Engineer: The target is a putative addiction module antidote protein from Slackia: MRTKFTSWDIQEYLKTEEDIADYLNAAIEENDPEFLQVALGDIARARGMMELSRQTGLSREHLYRALSKDGNPRIKTVEKILDALGVEMVFRKKSPKGKSADSVM

The starting nanobody, numbered sequentially rather than by an antibody scheme, is: QVQLVESGGRLVQTGGSLRLSCAASGDISSIKFMGWFRQAPGKEREFVAAISRTGRLTYYADSVAGRFTISRDNAKNTVALQMNSLKPEDTAIYYCAANKKYGDISSFDYWGQGTQVTVSS

Predicted structure:
Amino acid sequence: MRTKFTSWDIQEYLKTEEDIADYLNAAIEENDPEFLQVALGDIARARGMMELSRQTGLSREHLYRALSKDGNPRIKTVEKILDALGVEMVFRKKSPKGKSADSVM
Amino acid sequence: QVQLVESGGRLVQTGGSLRLSCAASGDISSIKFMGWFRQAPGKEREFVAAISRTGRLTYYADSVAGRFTISRDNAKNTVALQMNSLKPEDTAIYYCAANKKYGDISSFDYWGQGTQVTVSS
Repeated sequence: MRTKFTSWDIQEYLKTEEDIADYLNAAIEENDPEFLQVALGDIARARGMMELSRQTGLSREHLYRALSKDGNPRIKTVEKILDALGVEMVFRKKSPKGKSADSVM
Repeated sequence: QVQLVESGGRLVQTGGSLRLSCAASGDISSIKFMGWFRQAPGKEREFVAAISRTGRLTYYADSVAGRFTISRDNAKNTVALQMNSLKPEDTAIYYCAANKKYGDISSFDYWGQGTQVTVSS
């Protein structure tokens, strides 16, 4: 039955820097680029767009646009956002195709 | 296109434990999250727990955190809810649910028929 309402808001579970890092890492591990973009948006809304704007120096309008489902932020914009969120990107060697753990970036 | 079948609901005493299971079939490759919701008599359906396709992410409602554990077995396409330290307020019909898009992780598109859990005083 698709008409039943459920109330579950992921933003309620994104309180700490550890929560944020776990969510982003899991989004990468799901091997779905759309999820990473959505995850960044979820986190930004949980932190608050006004606070994120203050920390990054980016306008709220820029943040809403960059972090929308259809956004295409520049890499330096993404890095400013991650820094404000208290997380960093790290890279590792990709393992041979067919290993589930190697589906992440 | 996804069918979900719950099992394991029954009558238990306060303080007891119970394990629910949910078997998924059909187009299961499209599932991104599975979870459990519950509906007590006269109340709206509420979130209990969710787990991502890979099992890496788990989320719990505050009312069950520390007492319930969600897990999944991708080889068998099943999700389980281990319920410990049960209270009368946990009495409800428990529904297995699944969604197919990360962008809609706050809503679930597929539902089982539910399994009754009753916790006696």

How does it sit?

Analyst: All structures and outcomes here are computed, not measured. Nanobody Phe33, Phe47, Ala50, Tyr59 and Phe108 surround Trp8 in a target loop. CDR2 lies along the target helix bearing Tyr23, Ala26, Glu29 and Glu30, while CDR3 reaches target Asp32 and Phe35. This design is the first reference.

Engineer: Is R53D with Y102D an upgrade or a downgrade?

Analyst: A predicted downgrade, with no reliable pose. CDR2's Arg53 forms a salt bridge with target Glu30, and CDR3's Tyr102 rests on target Asp32 and Phe35. Two carboxylates probably meet repulsion there.

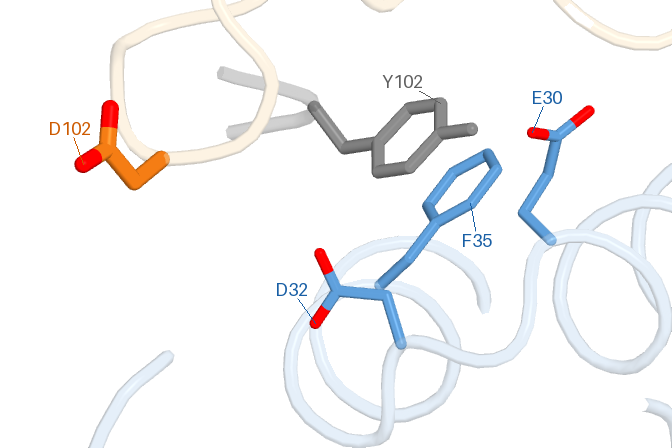
Y102D laid onto the earlier pose near target Glu30, Asp32 and Phe35, with the old side chain gray, the new orange and target residues blue. Only one of the repeated predictions is pictured each time, with dashes for its possible hydrogen bonds; the description keeps to bonds found in a majority of the models.

Engineer: Do R53K, L57F and F108L tighten or loosen the complex?

Analyst: They loosen it greatly in the model, leaving the placement uncertain. Lysine keeps Arg53's charge, but Leu57 against target Tyr23 and Ala26 grows, and Phe108 against target Trp8 shrinks. Any could be responsible.

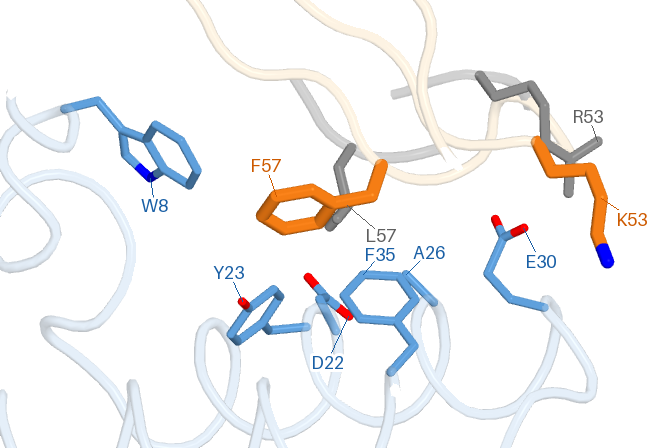
L57F and R53K near target Tyr23, Ala26 and Glu30.

Engineer: What is the expected effect of L57W, Y59F and S106F?

Analyst: Diminished binding is expected, without a dependable pose. Bulky rings replace Leu57 and CDR3's Ser106, which skims target Trp8 and Asp9, so crowding is plausible. Tyr59, on target Trp8, Ile10 and Tyr13, loses only its hydroxyl.

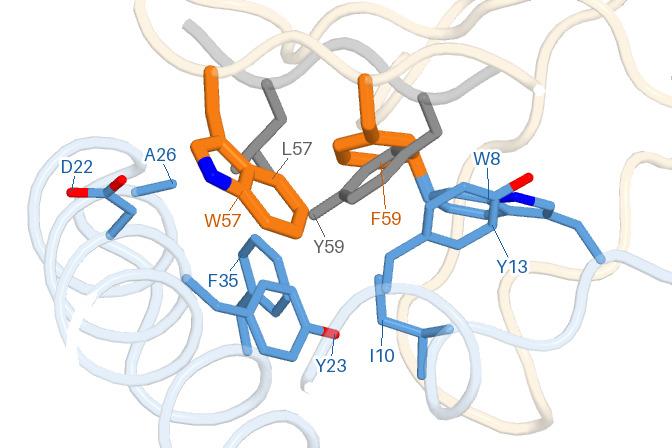
L57W and Y59F near target Trp8, Tyr13 and Tyr23.

Engineer: How do F33M, L57E and I105V rate?

Analyst: As a large predicted downgrade, with no settled pose. CDR1 gives up a ring against target Trp8, and Leu57's nonpolar contact takes on a charge, both plausibly costly. CDR3's Ile105 only grazes the target beforehand.

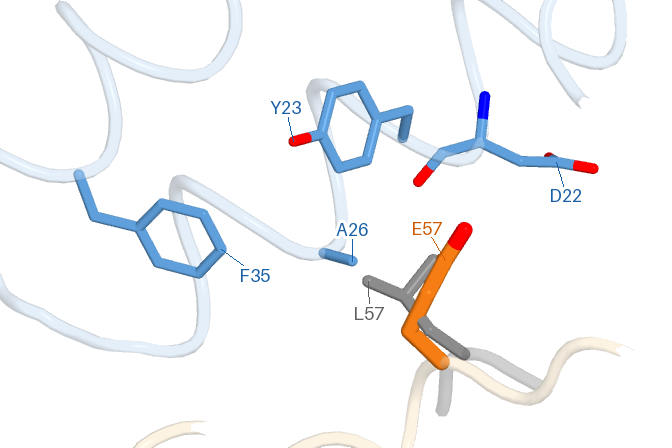
L57E near target Asp22, Tyr23 and Ala26.

Engineer: What do L57N, Y102F and F108I do to the complex?

Analyst: The modelled complex loosens sharply and cannot be placed reliably. Position 102 stays aromatic, but polar asparagine may suit target Tyr23 and Ala26 poorly, and isoleucine lacks Phe108's flat face for target Trp8.

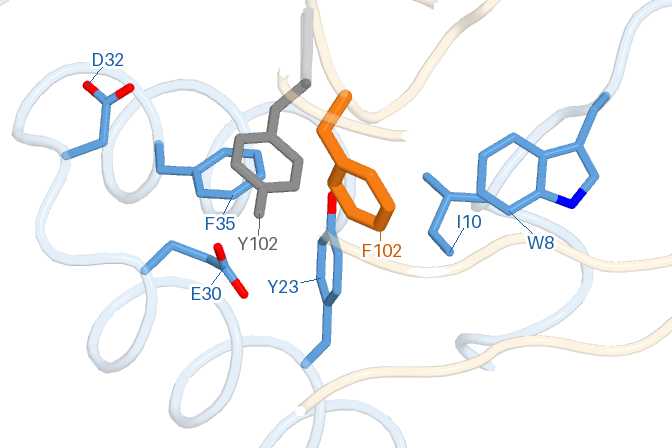
Y102F near target Glu30, Asp32 and Phe35.

Engineer: What should I expect from L57I with G103A?

Analyst: Weaker predicted binding and an uncertain pose. Isoleucine matches leucine's size but branches nearer the backbone, perhaps fitting the target helix less well. CDR3's Gly103, which brushes target Val38, also gains a methyl.

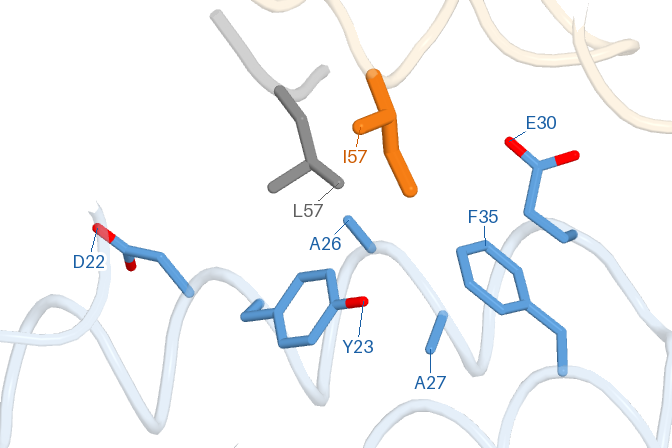
L57I near target Tyr23, Ala26 and Phe35.

Engineer: And R56K with G103A, upgrade or downgrade?

Analyst: A predicted upgrade, and the new reference. Lys56 in CDR2 keeps the salt bridge to target Glu29 while leaving Ala26, and Ala103 now lies against target Lys69. Alanine is tolerated here, casting suspicion on L57I in the previous round.

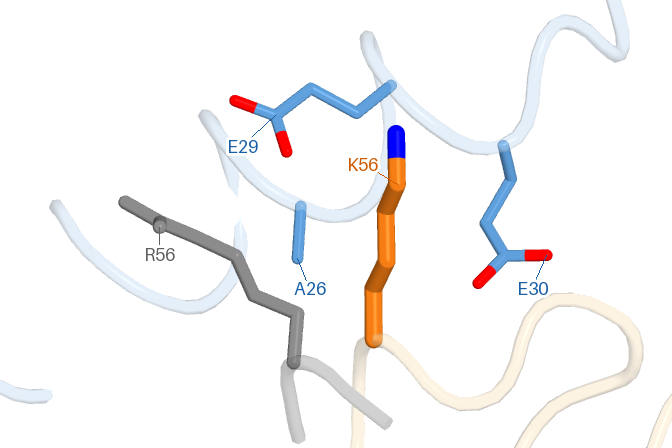
R56K near target Ala26, Glu29 and Glu30.

Engineer: Do L57F and I105V tighten or loosen it?

Analyst: They loosen it greatly in the model, and no clear pose emerges. In this reference, Leu57 touches target Tyr23, Ala26 and Phe35, and Ile105 touches target Ile10 and Phe35. Both mutations may disturb one hydrophobic cluster.

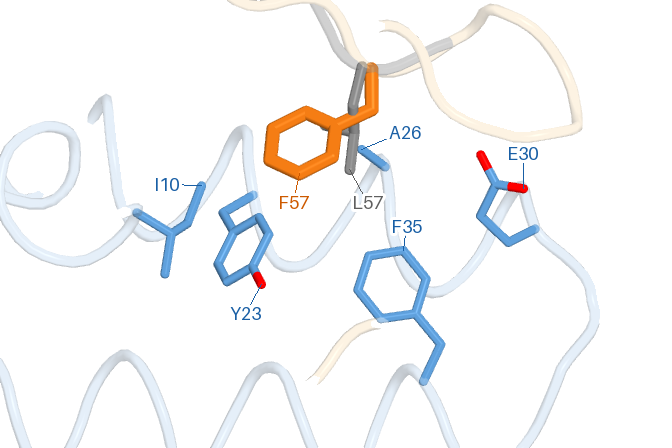
L57F near target Tyr23, Ala26 and Phe35.

Engineer: What is expected of T54A, L57V and F108L?

Analyst: Reduced binding is expected, with the placement in doubt. Alanine cannot make CDR2 Thr54's side-chain hydrogen bond to target Glu30, and the smaller residues at 57 and 108 probably cover less of target Tyr23 and Trp8.

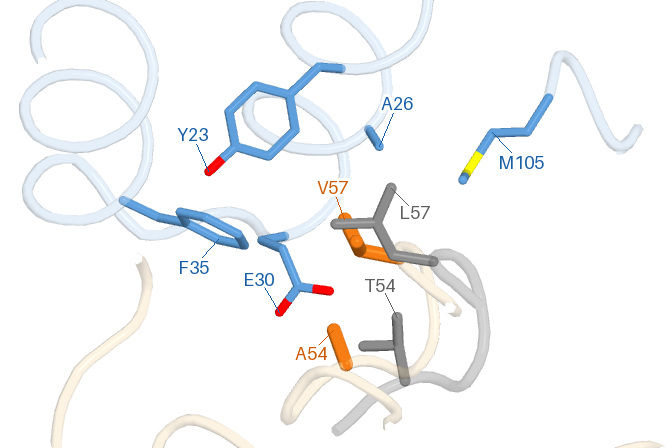
L57V and T54A near target Tyr23, Ala26 and Glu30.

Engineer: Is G55L with Y59W a step up or down?

Analyst: A predicted step down. CDR2 position 55 has no lasting contact either way, and Trp59 still meets target Trp8, Ile10 and Tyr13. Nanobody Phe47 gains contact with Tyr13, while nanobody Tyr60 loses its backbone hydrogen bond to it. These small changes leave the cause unclear.

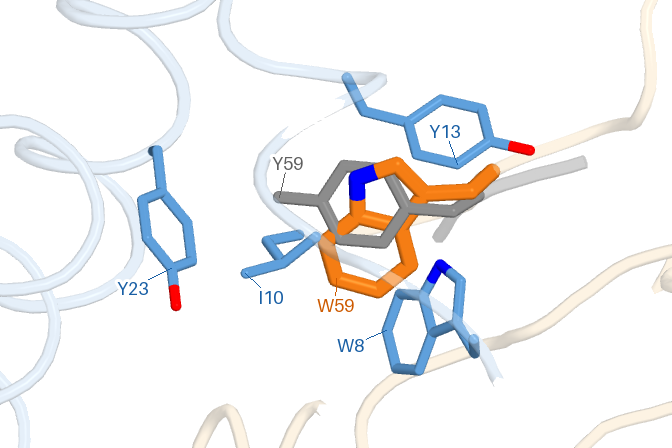
Y59W near target Trp8, Ile10 and Tyr13.

Engineer: How does the complex respond to T54S, Y59H and Y102R?

Analyst: It is modelled as much looser, with no trustworthy pose. Serine keeps a hydroxyl for target Glu30, but Tyr59 and Tyr102 become more polar. That may weaken packing on target Ile10 and on Phe35 and Val38, respectively.

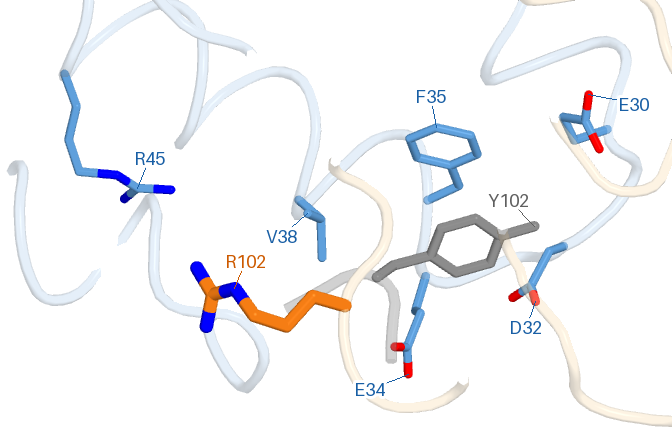
Y102R laid onto the earlier pose near target Asp32, Phe35 and Val38.

Engineer: What effect should A103G and I105V have?

Analyst: They are expected to diminish binding. The pose shifts, Gly103 loses the contact with target Lys69, and Val105 keeps target Ile10 but swaps Phe35 for Trp8. Removing two methyl groups may leave CDR3 less snug.

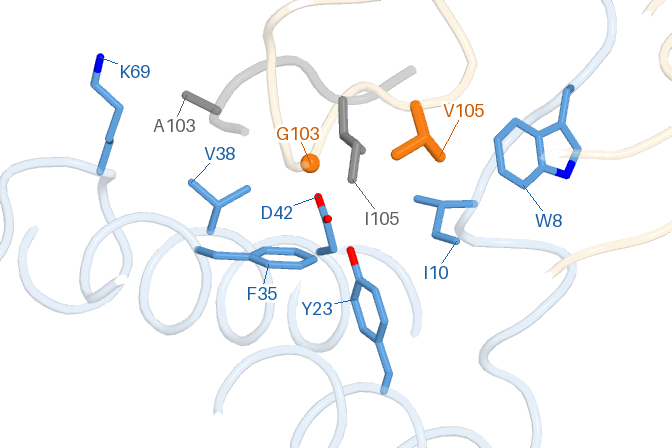
I105V and A103G near target Ile10, Phe35 and Lys69.

Engineer: Upgrade or downgrade for Y102L, S106I and F108M?

Analyst: A predicted downgrade, lacking a reliable pose. Ser106 hydrogen-bonds to the backbone of target Ile10, which an isoleucine side chain cannot do. The rings against target Phe35 and Trp8 also go, so blame is hard to assign.

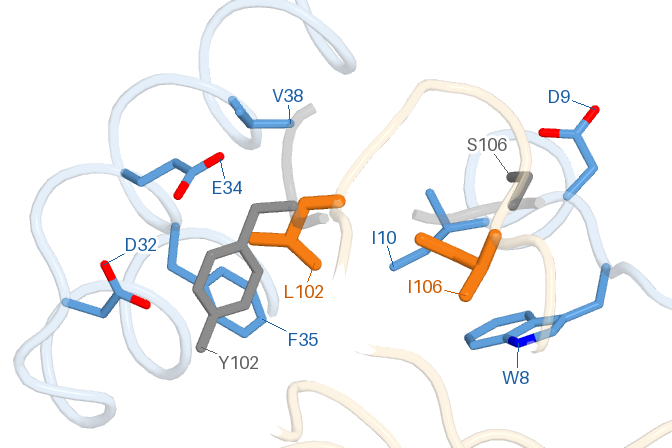
Y102L and S106I near target Trp8, Ile10 and Phe35.

Engineer: Tighter or looser with L57W, Y102V and S106P?

Analyst: Far looser in the model, with the pose unresolved. Tryptophan may crowd target Tyr23 and Ala26, while proline removes Ser106's hydroxyl and backbone NH beside the target's Trp8 loop. Valine's role cannot be separated.

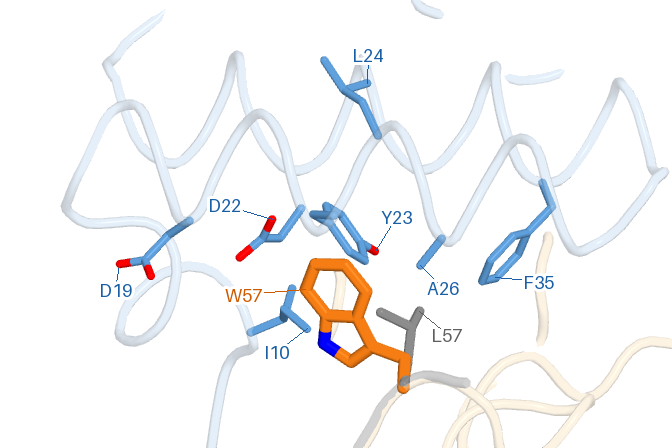
L57W near target Tyr23, Ala26 and Phe35.

Engineer: What is the outlook for T54R, K56R and K100L?

Analyst: Enhanced binding is expected, so this becomes the reference. Arg54 trades threonine's hydrogen bonds to target Glu30 for a salt bridge and bonds to Glu29's backbone. Arg56 keeps the Glu29 bridge and adds packing on target Asn25 and Ala26. Nanobody Ser52 loses its Glu30 bond, and CDR3 position 100 still has no stable contact. Positive charge plausibly suits this acidic helix.

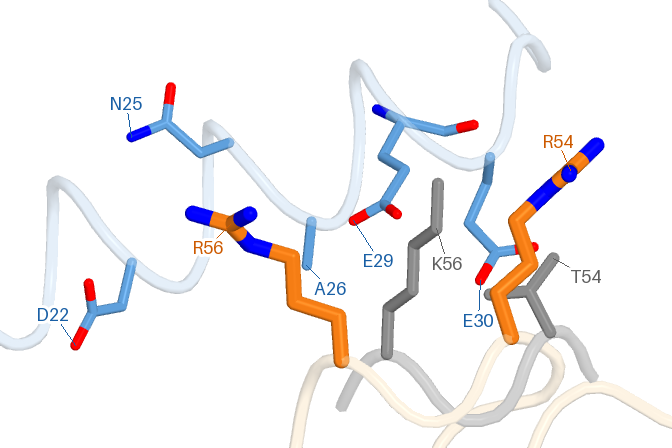
T54R and K56R near target Asn25, Glu29 and Glu30.

Engineer: Are R54N and N99Q an upgrade or a downgrade?

Analyst: A predicted upgrade, carried forward. Asn54 gives up the salt bridge but hydrogen-bonds to target Glu30 and Ala26's backbone, and CDR3's Gln99 just reaches target Trp8. The pose shifts: nanobody Lys32 and Arg53 gain bridges to target Asp42 and Asp32, respectively, and Phe33 meets target Tyr23, though Tyr102 leaves target Phe35. The benefit may come from this reseating.

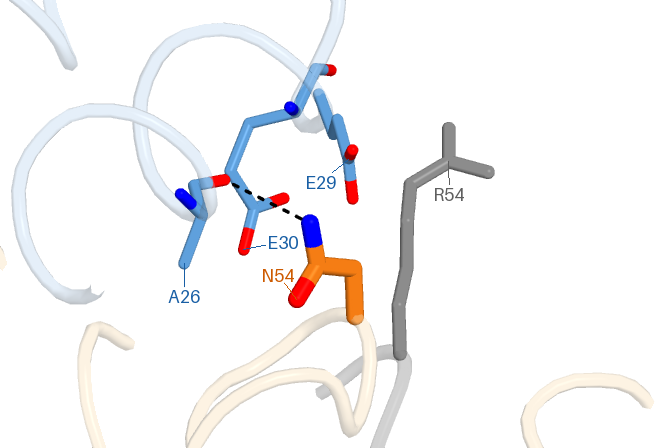
R54N near target Ala26, Glu29 and Glu30.

Engineer: Do N54Y and Y59R tighten or loosen things?

Analyst: The modelled complex loosens considerably. Tyr54 holds target Glu30 but loses the bond to Ala26, while Arg59 retains tyrosine's contacts with target Trp8 and Tyr13. Nanobody Phe33 and framework Phe37 lose target Tyr23 and Trp8, respectively, suggesting poorer aromatic packing.

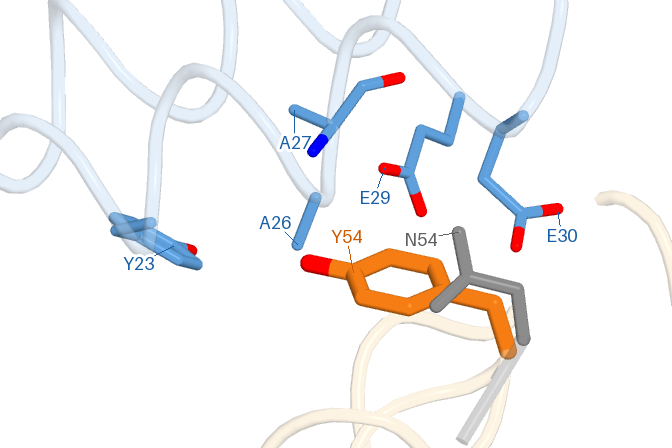
N54Y near target Tyr23, Ala26 and Glu30.

Engineer: What is expected from R56K, Y102V and D104G?

Analyst: Stronger predicted binding, making a new reference. Lys56 keeps only the bridge to target Glu29. Val102 merely grazes target Val38 and Asp42, where tyrosine rests against Glu34, Val38 and Lys69. CDR3's Asp104 has no lasting contact, but Gly104's backbone bonds to target Asp42, perhaps helped by shedding a negative charge. As the pose shifts, nanobody Lys32 and Phe33 gain target Phe35 and Ile10, while Ile105 loses its hold on target Trp8 and Ile10.

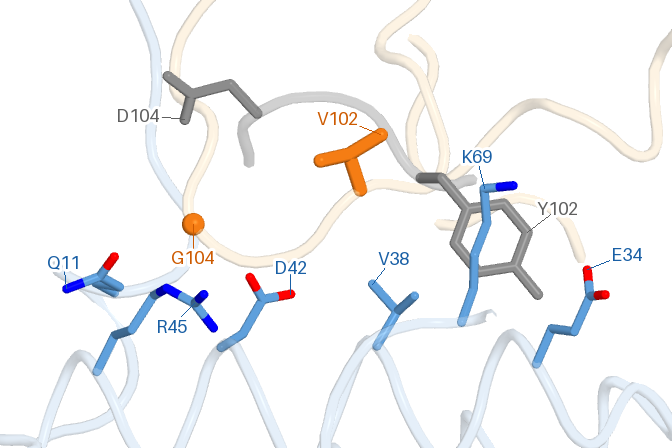
Y102V and D104G near target Val38, Asp42 and Lys69.

Engineer: And K101T with S106T, up or down?

Analyst: Steeply down, by prediction. CDR3's Thr101 still touches target Phe35 and Val38 but loses lysine's salt bridges to Asp32 and Glu34, the likeliest cost. Thr106 preserves serine's backbone pairing with target Trp8, though nanobody Gln99 loses its bond to that residue.

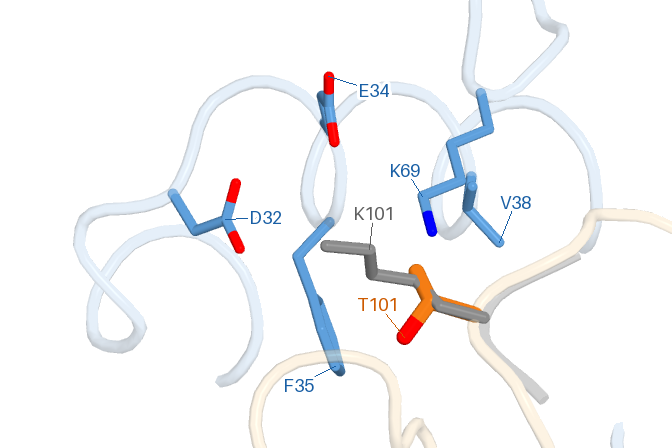
K101T near target Asp32, Glu34 and Phe35.

Engineer: Which design comes out best overall?

Analyst: The reference carrying T54N, R56K, N99Q, K100L, Y102V, G103A and D104G. It is predicted to bind far better than the start, with a confidently modelled interface: QVQLVESGGRLVQTGGSLRLSCAASGDISSIKFMGWFRQAPGKEREFVAAISRNGKLTYYADSVAGRFTISRDNAKNTVALQMNSLKPEDTAIYYCAAQLKVAGISSFDYWGQGTQVTVSS

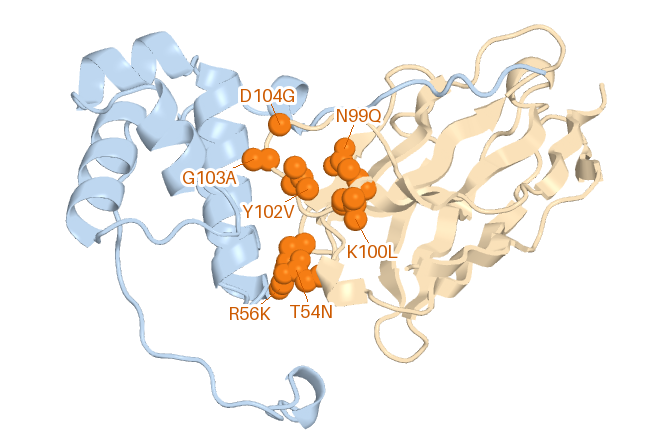
The final complex, target pale blue and nanobody pale orange, with side chains that differ from the start as orange spheres.

Engineer: What does this target want from a binder?

Analyst: The predictions favor aromatic side chains at nanobody positions 33, 47, 59 and 108 around target Trp8, and leucine at 57 against target Tyr23 and Ala26. They favor positive charges at nanobody 32, 53, 56 and 101, facing target Asp42, Glu30, Glu29 and the Asp32/Glu34 pair, respectively, with lysine or arginine serving at 56. Asparagine at 54 supplies hydrogen bonds to the helix, and small CDR3 residues at 103, 104 and 106 lie close to the target, the latter two bonding through their backbones.

They disfavor adding acids near the target's carboxylates, removing Lys101's charge, and replacing Leu57, Tyr59 or Phe108. Every round changes several residues together, so each single-position preference remains an inference.